Tuning an antibody Fv against a ribonuclease P protein

The surface this antibody covers joins one face of a helix, the neighbouring strands and a glycine-rich loop, mixing basic side chains with hydrophobic patches. It belongs to the protein component of ribonuclease P from Planctomycetota. All structures and binding effects described here are predictions, and none has been measured.

Target sequence: MSHTFPKSHHLLSSEQFDRVFAARKSRGDNRLVVYTLPNGLGHPRLGLVVSRKVGNAVVRNRWKRLLREAFRLNQHDLPAADIICLPRPKHTPTLESLSESLQALTRRKR

Starting Fv: VH: QVQLVQSGAEVKKPGASVKVSCKAFGYTSTDNAIHWVRQAPGQGLEWVGWINLGGRRTNYAQKFQGRVTMTRDTSISTAYMELSRLRSDDTAVYYCARNDLPNPDKIIWGQGTMVTVSS VL: DIQMTQSPSSVSASVGDRVTIACRASESISFLLNWYQQRPGKAPQLLIYAADKLESGVPSRFSGSGSGTDFTLTINSLQPEDFATYYCQQLGSDSWTFGGGTKLEIK

Predicted complex (target, then binder):
Amino acid sequence: MSHTFPKSHHLLSSEQFDRVFAARKSRGDNRLVVYTLPNGLGHPRLGLVVSRKVGNAVVRNRWKRLLREAFRLNQHDLPAADIICLPRPKHTPTLESLSESLQALTRRKR
Amino acid sequence: QVQLVQSGAEVKKPGASVKVSCKAFGYTSTDNAIHWVRQAPGQGLEWVGWINLGGRRTNYAQKFQGRVTMTRDTSISTAYMELSRLRSDDTAVYYCARNDLPNPDKIIWGQGTMVTVSS
Amino acid sequence: DIQMTQSPSSVSASVGDRVTIACRASESISFLLNWYQQRPGKAPQLLIYAADKLESGVPSRFSGSGSGTDFTLTINSLQPEDFATYYCQQLGSDSWTFGGGTKLEIK
Repeated sequence: MSHTFPKSHHLLSSEQFDRVFAARKSRGDNRLVVYTLPNGLGHPRLGLVVSRKVGNAVVRNRWKRLLREAFRLNQHDLPAADIICLPRPKHTPTLESLSESLQALTRRKR
Repeated sequence: QVQLVQSGAEVKKPGASVKVSCKAFGYTSTDNAIHWVRQAPGQGLEWVGWINLGGRRTNYAQKFQGRVTMTRDTSISTAYMELSRLRSDDTAVYYCARNDLPNPDKIIWGQGTMVTVSS
Repeated sequence: DIQMTQSPSSVSASVGDRVTIACRASESISFLLNWYQQRPGKAPQLLIYAADKLESGVPSRFSGSGSGTDFTLTINSLQPEDFATYYCQQLGSDSWTFGGGTKLEIK
């Protein structure tokens, strides 16, 4: 498998998260809100913020697992940015739907 | 202290290629991109592109697509920019630059490399 | 690409004057804007990062403001050593762009 998710591709510290949130550059659809910020690394990094409003621990862990998998499989097409994903409560995630949202919401454009 | 030290000035003829180097001192992280920016005499700053430390991704400005190749040698912490089919309007100072990892909003610049293209 | 429009392209002012230079981005870049001073024959030097944060060693007469699309560099009480060209740079994208520059000339 050429699709790895090394520790260097994770947002780990509260300071890293705070910097991305402070930029206030977000987009959303019915599944996700996504914050992005160029990071100067030449590759993306993933952070997850899954609210208790999304569901219980089993539901939240499923969201995290699917988002990490969507990131891992699509990372070569994502911008070189820090990317924070926040799931919306009323959506039941699938790998395909999250991959679609992740790519659409992070695409630099227009 | 991170420092970017570039190779020396170059004089080239039209149609040739030039390869400029940028060596990083005081830092060996695999998690950074090296940007290249040029400035023709009396003109503004123009972004050329970036390469990440692993050499797996590049991003070139559209104007340079097809003429620029960025490479790197991680064993000596060095990035390279090669510009081919040189024209007189490629005469410029070429800078390498990168984000400061402790504060990625800041940019660290190399000293610049003058490339002169003349017959 | 995010376009950066910098104005004016040149300004002539006297020592002691207040000078204001503007940059406008074609889309929101939040606070992700740097200002540089470039003296003839030298590399650009960082003055302001993150729109309003002063780089170490830069005199307090320099200040930056703005967010989103509209940004300003202000020089209070202009000094002879401030004769230079000034550039803004957006970092809202990993494909950098620069303003066209403002040449500051001392009367």

Numbering runs sequentially along each chain rather than by an antibody scheme. Binder residues carry VH or VL, and residues without a prefix belong to the target. Each mutant is made from, and compared with, the best design so far, called the parent.

Problem: If I introduce VH D105E and VL L91A, does predicted binding go down?

Solution: No, it holds steady. In CDR-H3, glutamate keeps the salt bridge that aspartate makes with target R19, so there seems to be room for a longer acid. VL position 91 only grazes P38 as either leucine or alanine. A tie leaves the parent in place.

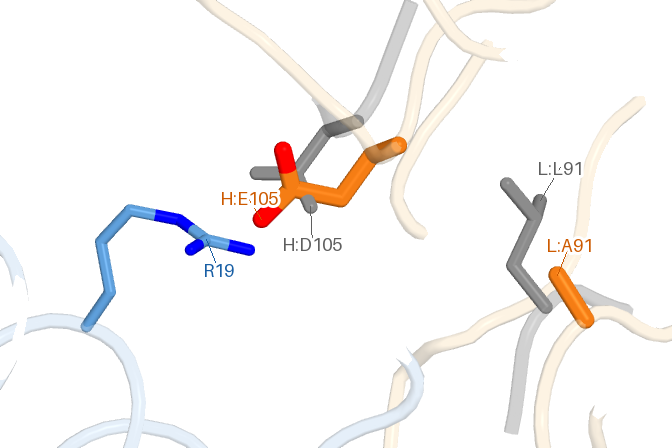
VH D105E and VL L91A with target R19, showing old side chains in gray, new ones in orange and target residues in blue. Each close-up shows one of several predicted models, with close polar atoms joined by dashes; a bond that most other predictions lack is treated as absent in the text.

Problem: Is predicted binding gained or reduced with VL L32K and VL D94P?

Solution: Greatly reduced. VL L32 rests against target L37, while VL D94 skims P38 and A80. The mutant cannot be placed reliably. A charge on a hydrophobic patch could be responsible, as could a proline constraining CDR-L3.

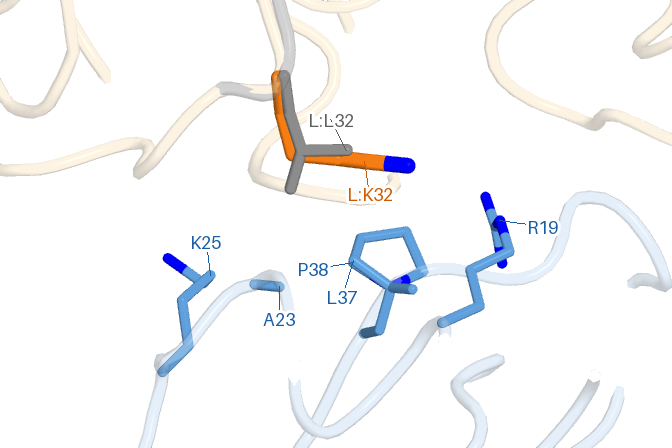
VL L32K laid onto the parent's pose, near target L37 and P38.

Problem: Does VL S30A make the modelled association less stable?

Solution: No, stability is about the same. This CDR-L1 serine hydrogen-bonds to the backbone of target A23 and touches K25. Alanine keeps only the packing against A23, which suggests that the hydroxyl adds little. The parent stays.

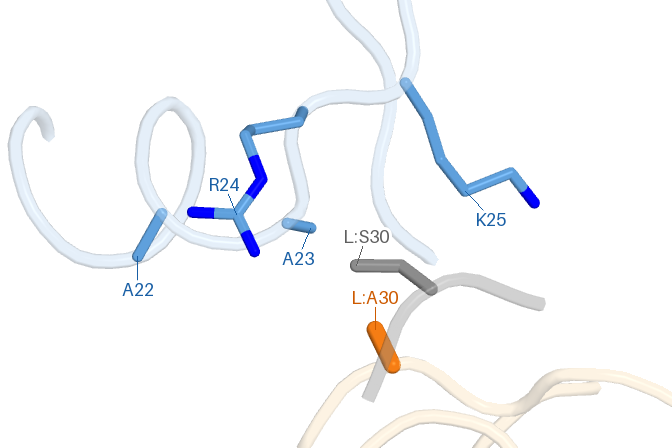
VL S30A beside target A23 and K25.

Problem: Is this binder improved by VH D31L?

Solution: It appears not; predicted binding worsens. The CDR-H1 aspartate hydrogen-bonds to target H43, which a leucine side chain cannot do. That is a plausible cause, though the mutant's placement is uncertain.

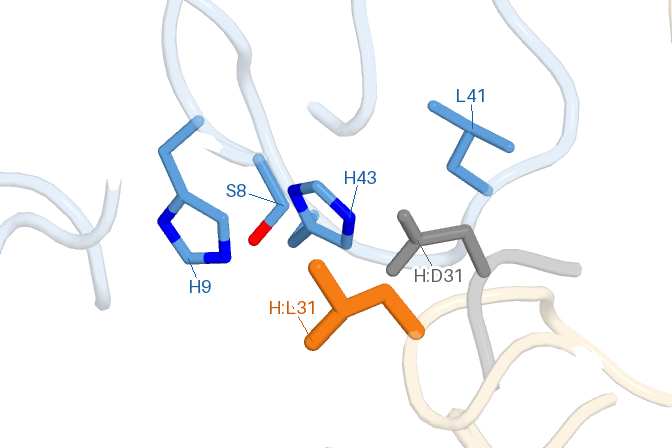
VH D31L near target S8, H9 and H43.

Problem: If I introduce VH D31E, does predicted binding go down?

Solution: Yes, it drops, again without a dependable pose. Glutamate keeps the charge but reaches farther. Taken with leucine, this suggests that the site by target H43 prefers a side chain both short and polar.

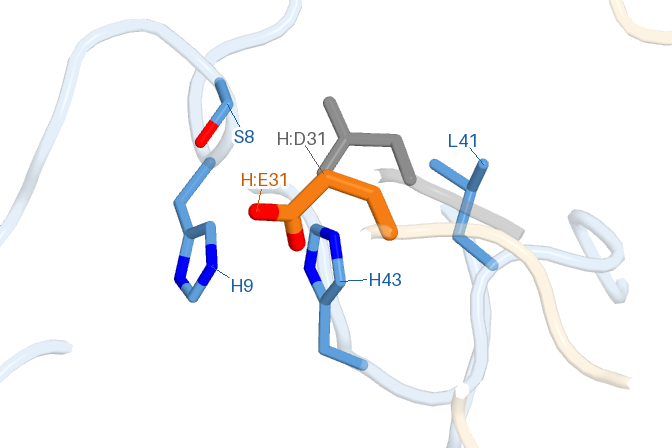
VH D31E near target S8, H9 and H43.

Problem: Is computed binding gained or reduced with VL I29D?

Solution: Sharply reduced, and the pose is unresolved. VL I29 hardly reaches target K25, so direct contacts do not explain the loss. The isoleucine may support CDR-L1 from within, a job that suits a charged residue poorly.

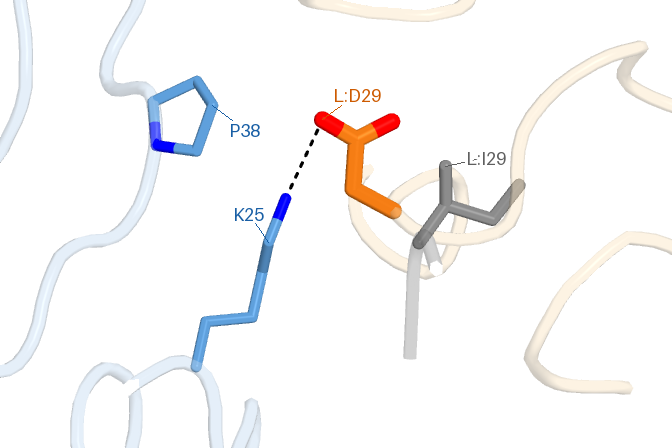
VL I29D with target K25 and P38.

Problem: Does VL D94L make the modelled association less stable?

Solution: Yes, far less stable. The aspartate only brushes target P38 and A80, and the mutant has no trustworthy pose, so contacts offer little explanation. Perhaps aspartate helps shape CDR-L3.

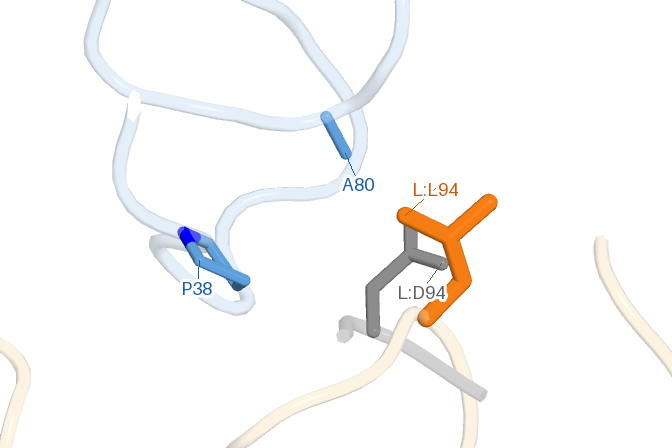
VL D94L with target P38 and A80.

Problem: Is this binder improved by VH A33M and VH P104S?

Solution: It appears not; predicted binding worsens. In the parent, VH A33 makes a backbone-to-backbone hydrogen bond with target G40, and VH P104 leans on R19. Methionine might crowd the target loop, or serine might loosen CDR-H3, but the pose is uncertain and the effects cannot be separated.

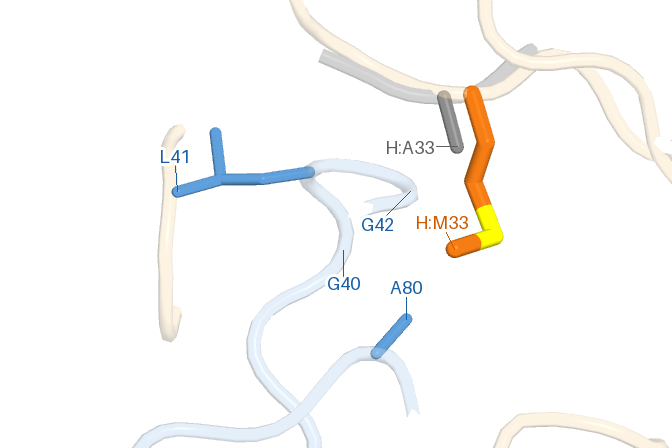
VH A33M beside target G40, L41 and G42.

Problem: If I introduce VH R57T, does predicted binding go down?

Solution: No, it holds steady. The CDR-H2 arginine's hydrogen bond to the target L78 backbone gives way to a faint contact with G42. The pose shifts, and new hydrogen bonds from VH D31 to H9 and VH N32 to H43 may compensate. The parent is still the starting design.

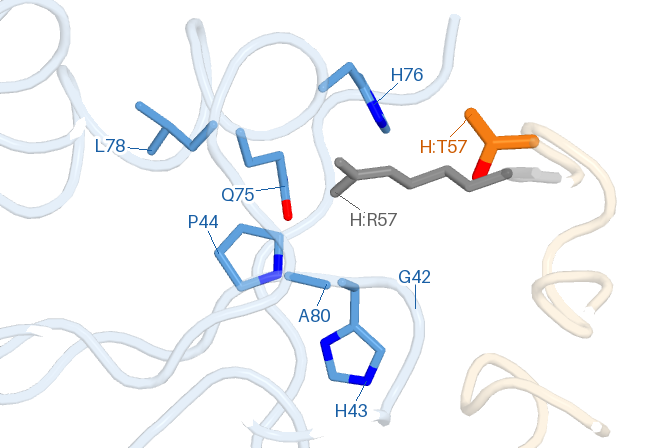
VH R57T with target G42 and L78.

Problem: Is predicted binding gained or reduced with VH N99L?

Solution: Gained. This CDR-H3 asparagine lies against target G40, whereas leucine also reaches L41, plausibly a favorable hydrophobic pairing. Nearby, VH A33 trades its hydrogen bond with G40 for packing against L41. This mutant becomes the parent.

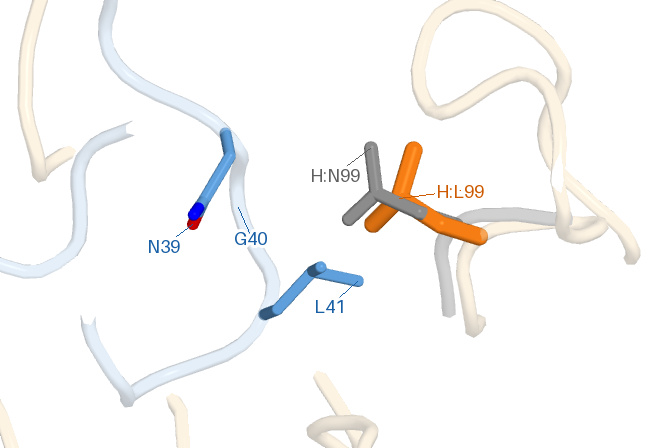
VH N99L beside target N39, G40 and L41, with the old binder laid onto the new pose.

Problem: Does VL G92W make the modelled association less stable?

Solution: Yes, it becomes less stable. Tryptophan in CDR-L3 settles against target K25, which glycine scarcely meets. However, VH L99 loses L41, VL F31 loses R19, and VL E27 loses its salt bridge with R108. In this parent, the ring seems to cost more than it adds.

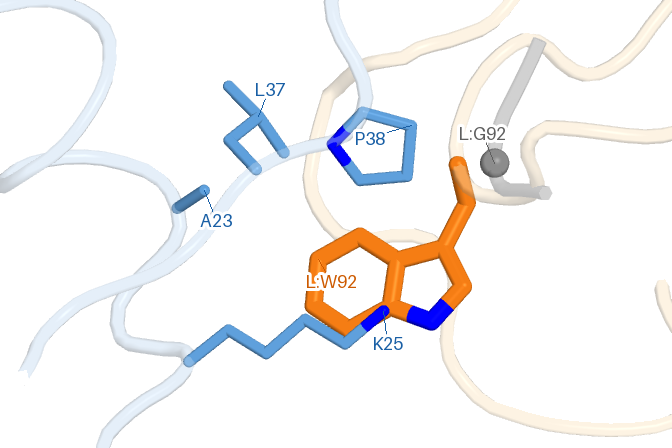
VL G92W near target K25, L37 and P38.

Problem: Is this binder improved by VH L99N together with VL G92W?

Solution: It appears so; predicted binding strengthens. The tryptophan now lies against both K25 and P38, while the restored VH N99 touches G40 and L41 and hydrogen-bonds to the N39 backbone. Other hydrogen bonds rearrange, including a new one from the VH L101 backbone to R45.

The same tryptophan thus hurts alongside VH L99 and helps alongside VH N99, perhaps because asparagine allows a pose that suits both chains. This mutant, which differs from the start only by VL G92W, becomes the parent.

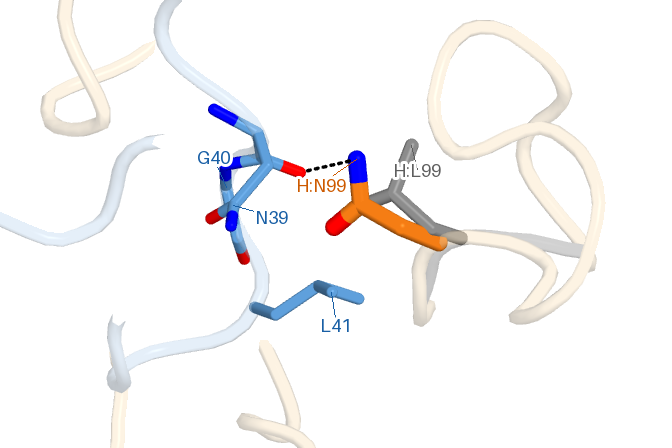
VH L99N beside target N39, G40 and L41.

Problem: If I introduce VH D105G, does predicted binding go down?

Solution: Yes, it drops steeply, and no reliable pose emerges. Glycine removes the side chain that lies along target R19 and forms a salt bridge with it. Since glutamate is tolerated in the earlier parent, the charge probably matters, although added loop flexibility may also contribute.

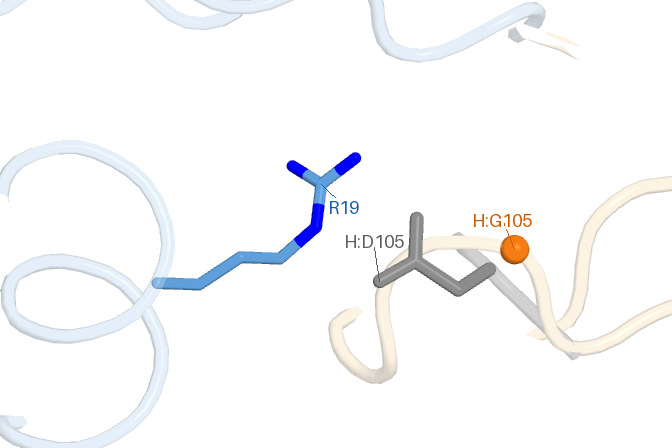
VH D105G laid onto the parent's pose, with target R19.

Problem: Is computed binding gained or reduced with VL S30V?

Solution: Neither; it is essentially unchanged. Serine now only grazes target A23, while valine sits against A23 and K25. Elsewhere, VH D31 loses a hydrogen bond to S8 and VH W50 loses its packing against G42, possibly cancelling any gain. The parent keeps serine.

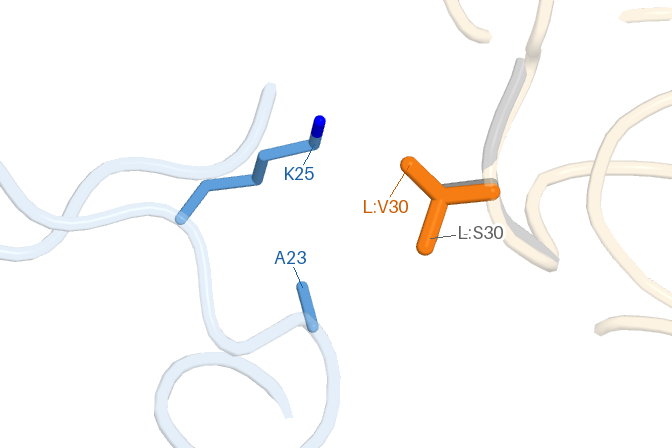
VL S30V beside target A23 and K25.

Problem: Does VH L101G make the modelled association less stable?

Solution: No, it becomes more stable. The hydrogen bond to target R45 uses this residue's backbone, so glycine keeps it. VH D31 loses its bond to S8, leaving the gain unexplained by contacts. Glycine may let CDR-H3 bend with less strain. This mutant becomes the parent.

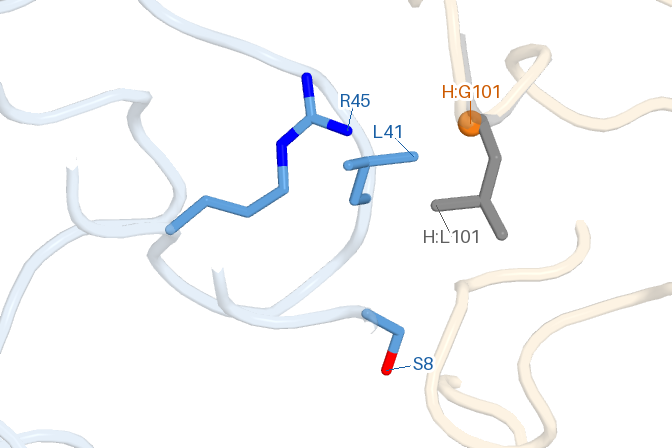
VH L101G with target S8, L41 and R45.

Problem: Is this binder improved by VH N32L and VL L32V?

Solution: It appears not; predicted binding worsens greatly. The new VH leucine still meets target L41 but lacks asparagine's hydrogen bond to H43. The shorter VL valine gives up packing against L37 and P38, retaining just a glancing contact with L37. VL W92 also slips off P38. Either substitution could be responsible.

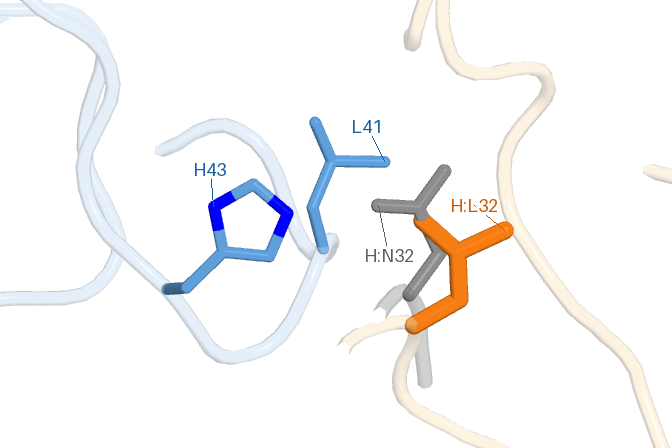
VH N32L beside target L41 and H43.

Problem: If I introduce VH A33W and VL D94N, does predicted binding go down?

Solution: Yes, it drops a long way. Tryptophan reaches target G40, G42 and A80, but alanine's backbone hydrogen bond with L41 disappears, as does the bond from VH N99 to N39. VL N94 loses aspartate's slight contact with G40. The ring may wedge the target loop away, although the VL substitution could also be costly.

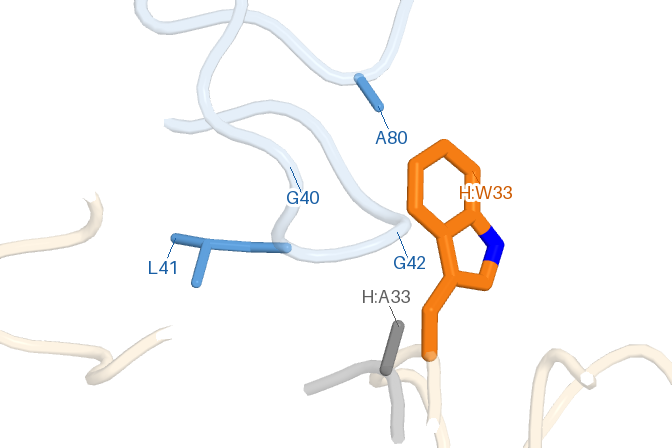
VH A33W with target G40, L41, G42 and A80.

The best design of the series carries VL G92W and VH L101G. Its predicted binding is far better than the start's, and its interface is modelled with moderate confidence.

Final Fv: VH: QVQLVQSGAEVKKPGASVKVSCKAFGYTSTDNAIHWVRQAPGQGLEWVGWINLGGRRTNYAQKFQGRVTMTRDTSISTAYMELSRLRSDDTAVYYCARNDGPNPDKIIWGQGTMVTVSS VL: DIQMTQSPSSVSASVGDRVTIACRASESISFLLNWYQQRPGKAPQLLIYAADKLESGVPSRFSGSGSGTDFTLTINSLQPEDFATYYCQQLWSDSWTFGGGTKLEIK

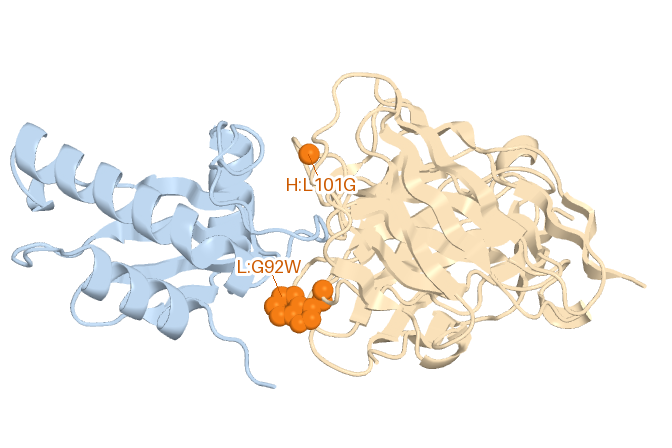
The final complex, with the target in pale blue, the binder in pale orange and side chains that differ from the start as orange spheres.

For this target, the predictions favor a close, hydrogen-bonded fit along the loop from N39 to H43. Compact VH N32, VH A33 and VH N99 supply it, helped by VH H35 and VH W50. Nearby, VH D31 fares better than either glutamate or leucine. Target R19 appears to want an acid at VH position 105, while VH position 101 meets R45 through its backbone and does better as glycine than as leucine.

On the light chain, the predictions favor hydrophobic cover: VL F31 against the helix, VL L32 over L37 and P38, and VL W92 over K25 and P38, provided it is paired with VH N99 rather than VH L99. VL position 30 accepts serine, alanine or valine.

They argue against removing the acid opposite R19, putting an acid at VL I29, or replacing VL D94, even though the last two have little contact with the target. Bulk at VH A33, a nonpolar replacement for VH N32, and a shorter or charged replacement for VL L32 also look risky, though that evidence comes only from paired substitutions.